The target is acetolactate synthase from Donghicola: MSVVRISVFVALFGAATTAAGQEGAPTVPSGLDLSLQEVILENLPDGKVQARYRYLAPDLADAGYDRVAGDFPALCDQYALPELTGQGHDVAHIILSMSDRPVVFGDSDPEAVQFFEAFSVTDATCVWEAF

The starting binder is a nanobody, numbered sequentially along its chain: QVQLVESGGGSAQPGGSLRLSCAVSGSIDRILMLGWFRQAPGKQRELVARIFRDDNPPNYADSVKGRFTISRDNGWNTVYLQSNSLKPEDSAVYYCNVFTRDDDGYGLDEYWGQGTQVTVSS

All structures and binding effects described here are computed, not measured.

The first variant has valine in place of Gly107 and lysine in place of Leu108, both in the binder's CDR3. Its predicted grip is far looser than that of the starting design, which remains the parent. In the parent, the Gly107 backbone hydrogen-bonds to target Glu117, while Leu108 pairs backbones with target Phe116 and lies against that strand from Phe116 to Ala118. The variant cannot be placed reliably. Burying a charged lysine may be costly, but so may losing glycine's flexibility.

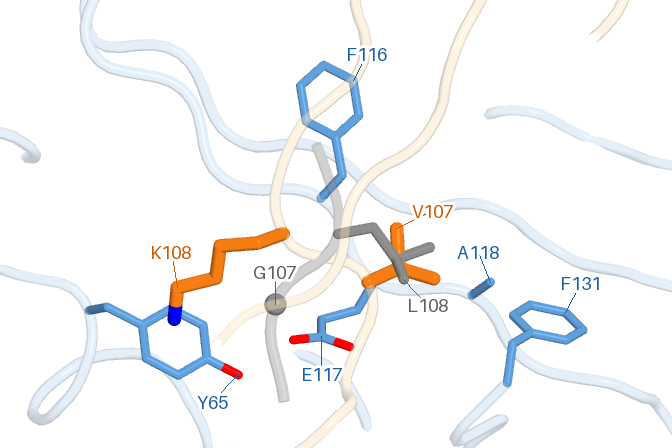
Lysine in place of Leu108 and valine in place of Gly107, with old side chains gray, new ones orange, and target residues, including Phe116, Glu117 and Ala118, blue. Only one of the repeated predictions is pictured each time, with dashes for its possible hydrogen bonds; the text follows the consensus of the predictions, so the two can differ.

Next come tryptophan in place of Leu108 and tyrosine in place of Glu110. This binder is expected to be far looser than the parent. Glu110, also in CDR3, forms a salt bridge with target Arg52 and touches target Phe116. No dependable pose emerges with the two rings, so crowding and the missing charge are only possible explanations.

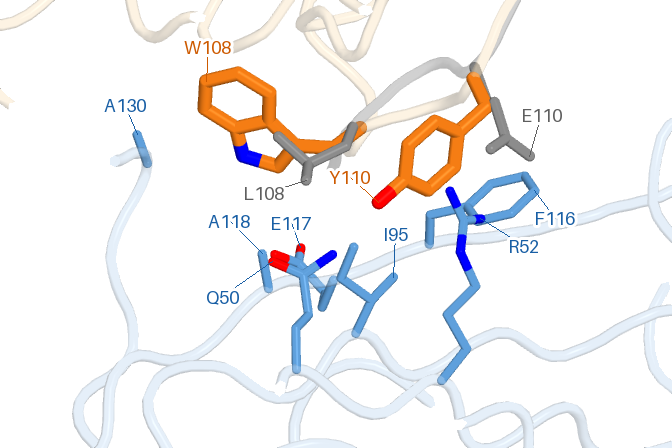
Tryptophan in place of Leu108 and tyrosine in place of Glu110, laid onto the parent's pose near target Arg52 and Phe116.

With aspartate in place of Tyr106 in CDR3, modelled affinity is higher, and the variant becomes the parent. Both side chains rest against Tyr65 in a target helix, and the aspartate also comes near the like charge of target Asp66. These contacts do not explain the gain.

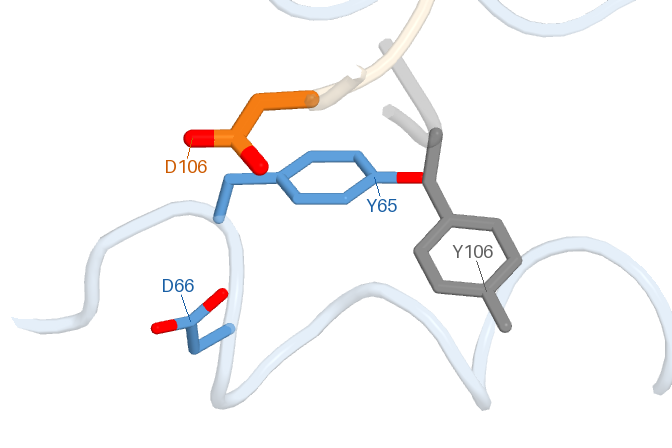
Aspartate in place of Tyr106 beside target Tyr65 and Asp66, with the old binder laid onto the new pose.

Once phenylalanine stands in place of Leu32 in CDR1 and isoleucine in place of Phe99 in CDR3, affinity is predicted to be much lower. In the parent, Leu32 meets target Phe131, and Phe99 covers target Arg52, Ile95 and Phe116. The variant has no trustworthy pose. A branched side chain may fit that strand surface less well than a flat ring, though either replacement could be responsible.

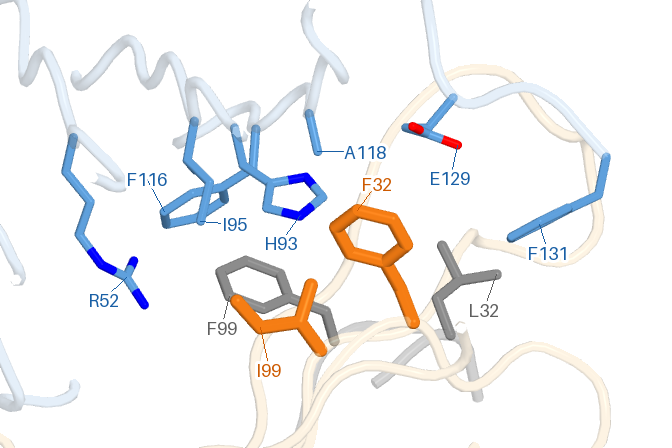
Isoleucine in place of Phe99 and phenylalanine in place of Leu32, near target Arg52, Ile95, Phe116 and Phe131.

A variant with isoleucine in place of Leu32 and leucine in place of Asp106 has a looser computed grip than the parent. Ile32 keeps the contact with target Phe131. Leu106 still lies against target Tyr65, adds a backbone hydrogen bond to it and removes the like-charge pairing. Nothing in these contacts accounts for the loss.

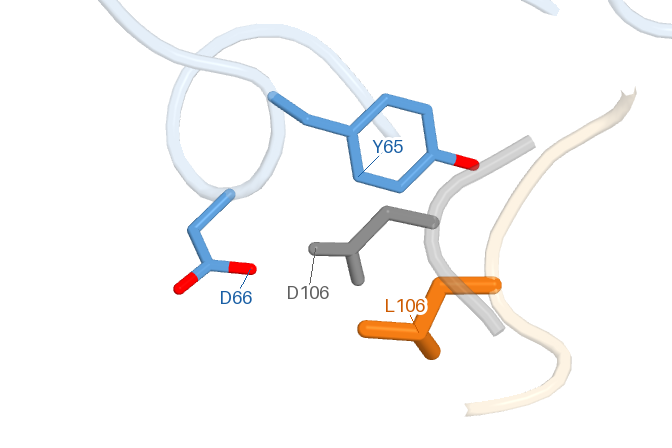
Leucine in place of Asp106, beside target Tyr65 and Asp66.

Serine in place of Asp106 and phenylalanine in place of Gly107 give a binder expected to be tighter, and both are carried forward. Ser106 stays against target Tyr65 without putting a negative charge near target Asp66. Phe107 trades glycine's hydrogen bond to target Glu117 for packing with target Tyr65 and Phe115. This aromatic cluster plausibly helps, although its effect cannot be separated from the serine's.

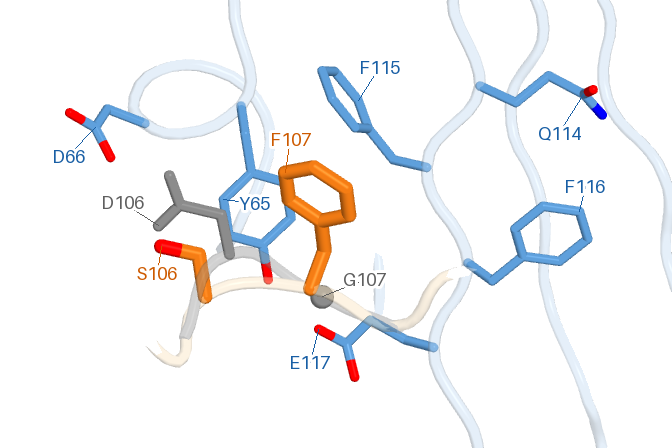
Phenylalanine in place of Gly107 and serine in place of Asp106, near target Tyr65, Asp66 and Phe115.

With leucine in place of Phe52 in CDR2 and aspartate in place of Asn97 in CDR3, modelled affinity is lower than the parent's. Either residue at binder position 52 only grazes target His93. Asp97 turns a marginal contact with target Arg52 into a salt bridge. Elsewhere, however, Ser106 leaves target Tyr65 and Leu108 loses its backbone bond to target Phe116, which may outweigh the new charge pair.

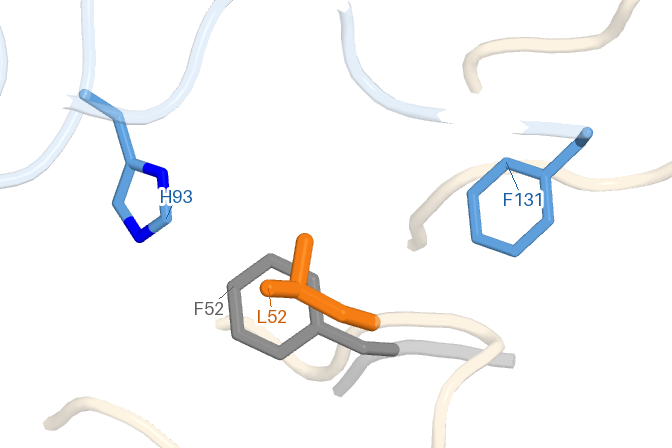
Leucine in place of Phe52, near target His93 and Phe131.

Once CDR3 has tyrosine in place of Phe99 and glutamate in place of Asp109, predicted affinity rises, making this variant the parent. Tyr99 keeps the ring against target Ile95 and Phe116 and now hydrogen-bonds to target Arg52. Binder position 109 only brushes Phe116 before and after. The added hydroxyl is the likelier cause, but it is not tested alone.

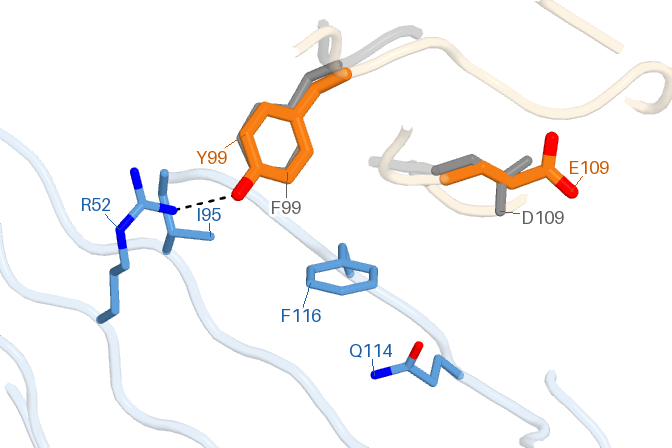
Tyrosine in place of Phe99 and glutamate in place of Asp109, near target Arg52, Ile95 and Phe116.

The next variant has aspartate in place of Asn56 in CDR2 and alanine in place of Leu108. Its computed grip is much looser. Asn56 skims target Phe131, whereas Asp56 has no lasting contact. Ala108 touches target Phe116 and Phe131 but lacks leucine's backbone bond and its reach to target Glu117 and Ala118. Binder Phe52 also comes off Phe131. Leucine's side chain may be needed to hold the loop in register with the target strand.

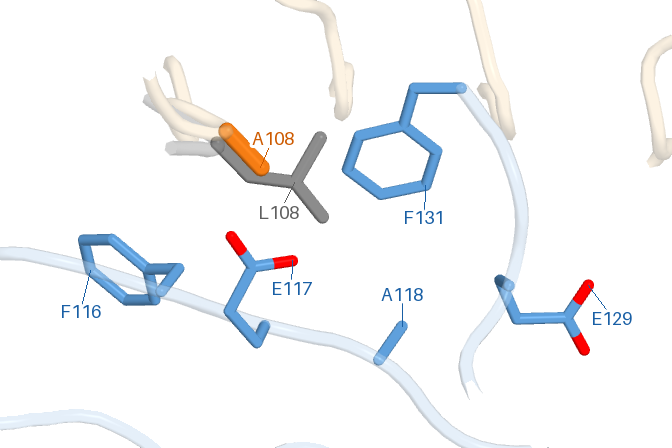
Alanine in place of Leu108, near target Phe116, Glu117, Ala118 and Phe131.

Leucine in place of Phe107 and isoleucine in place of Leu108 give a binder expected to be far looser than the parent. No reliable pose remains to compare with the parent's hold on target Tyr65 and the stretch from Phe115 to Ala118. Both replacements are hydrophobic, which suggests that shape matters here too, whether the ring at 107 or the branching at 108.

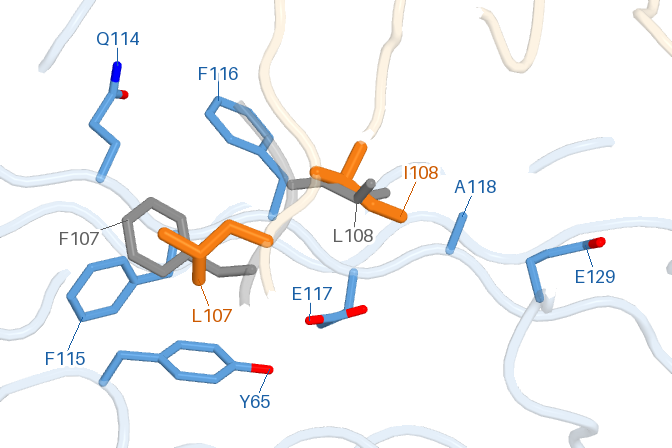
Isoleucine in place of Leu108 and leucine in place of Phe107, near target Tyr65, Phe115 and Phe116.

With threonine in place of Tyr99 and proline in place of Leu108, modelled affinity is far lower, and the binder's placement is uncertain. Threonine is probably too short to span target Arg52, Ile95 and Phe116 as tyrosine does. Proline constrains the backbone and has no amide hydrogen, so it could disrupt the pairing with Phe116.

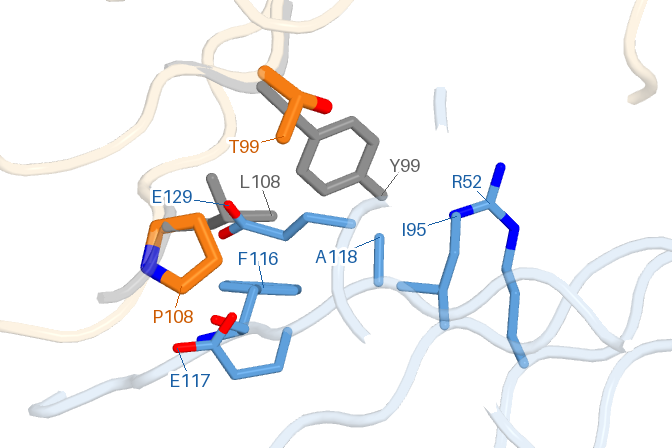
Proline in place of Leu108 and threonine in place of Tyr99, laid onto the parent's pose near target Arg52, Ile95 and Phe116.

Once asparagine is in place of Arg101 in CDR3, predicted affinity falls sharply. The parent's arginine forms salt bridges with target Glu117 and Glu129, while asparagine finds no stable partner. A new backbone hydrogen bond from Ser106 to target Tyr65 does not compensate. This lone replacement suggests that the acidic patch needs a long, positive side chain.

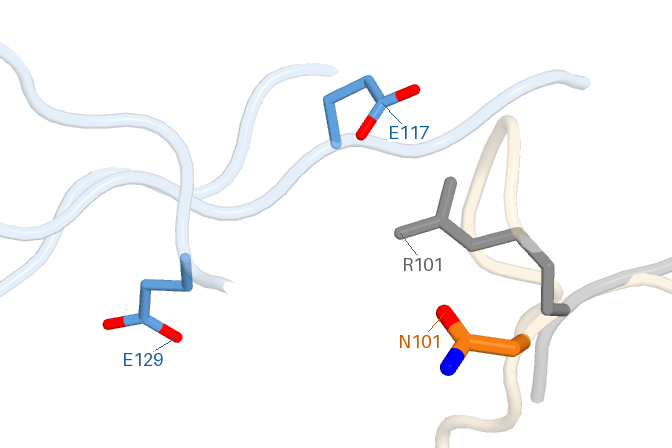
Asparagine in place of Arg101, near target Glu117 and Glu129.

A variant with leucine in place of Met33 in CDR1 and isoleucine in place of Ser106 has a looser computed grip. Before and after, binder position 33 hardly reaches target Ile95 and position 106 sits against target Tyr65, so the contacts offer no explanation. The result does fit the earlier hints that 106 prefers a small polar residue.

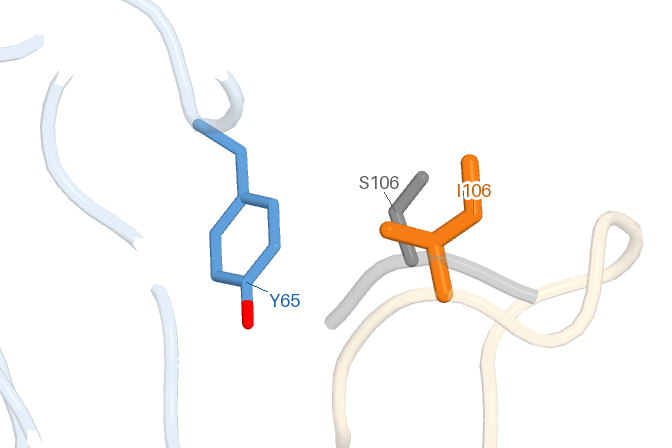
Isoleucine in place of Ser106, beside target Tyr65.

Leucine in place of Tyr99 and glycine in place of Phe107 give a binder expected to be much looser than the parent. Leu99 retains target Phe116 but loses target Ile95 and the hydrogen bond to target Arg52. Gly107 gives up target Phe115 and makes only glancing contact with target Tyr65, Phe116 and Glu117. Losing either ring could explain the drop.

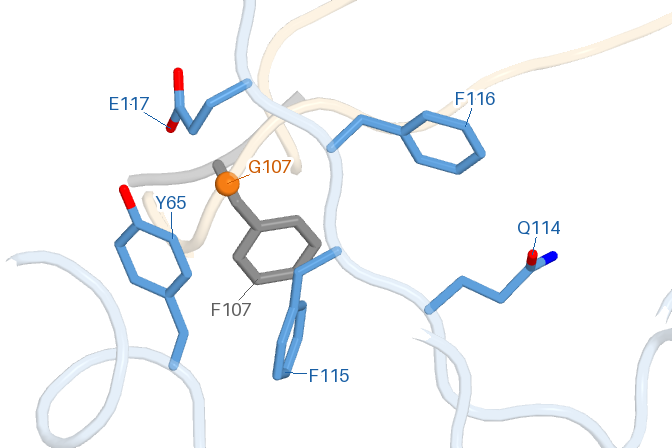
Glycine in place of Phe107, near target Tyr65, Phe115, Phe116 and Glu117.

With isoleucine in place of both Arg50 and Asn59 in CDR2, modelled affinity is higher, and both replacements are kept. Arg50 has a salt bridge to target Glu42 and a hydrogen bond to target Gln50, but sits near the positive target Arg52. Ile50 merely brushes Gln50. Ile59 settles against target Leu44, which asparagine scarcely reached, while binder Leu32 loses target Phe131. Less repulsion and new hydrophobic packing may together outweigh the lost contacts.

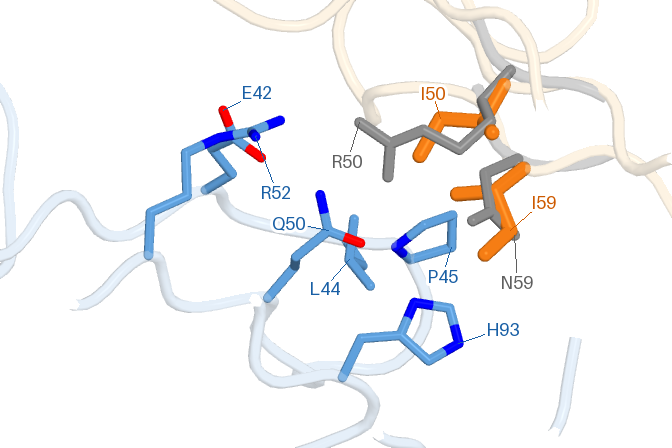
Isoleucine in place of Arg50 and Asn59, near target Glu42, Leu44, Gln50 and Arg52.

This variant is the best overall and is predicted, with a confidently modelled interface, to bind far more tightly than the starting design. It carries Ile50, Ile59, Tyr99, Ser106, Phe107 and Glu109.

Its sequence is: QVQLVESGGGSAQPGGSLRLSCAVSGSIDRILMLGWFRQAPGKQRELVAIIFRDDNPPIYADSVKGRFTISRDNGWNTVYLQSNSLKPEDSAVYYCNVYTRDDDGSFLEEYWGQGTQVTVSS

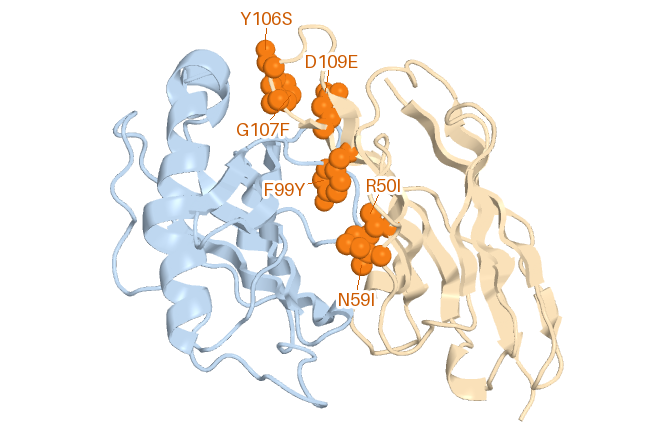
The whole final complex, with the target pale blue, the binder pale orange and the side chains that differ from the start as orange spheres.

The predictions favor a binder whose CDR3 lies along the target strand around Phe116. They favor leucine at 108 with its backbone paired to that residue, an aromatic ring at 99, preferably tyrosine to reach target Arg52, and phenylalanine at 107 against target Tyr65 and Phe115. Arginine at 101 suits target Glu117, and a small polar residue suits 106. Only these last two preferences rest on single replacements.

Around this core, the favored design has hydrophobic residues at 50 and 59, the latter meeting target Leu44. Binder Met33, Phe52 and Asp54 contact target Phe131, while framework Phe37, Arg45 and Trp112 hold the target loop at Phe105 and Gly106. The predictions argue against replacing Leu108, removing the rings at 99 or 107, neutralizing 101, putting a bulky hydrophobic residue at 106, or gaining a salt bridge at the expense of the backbone pairing.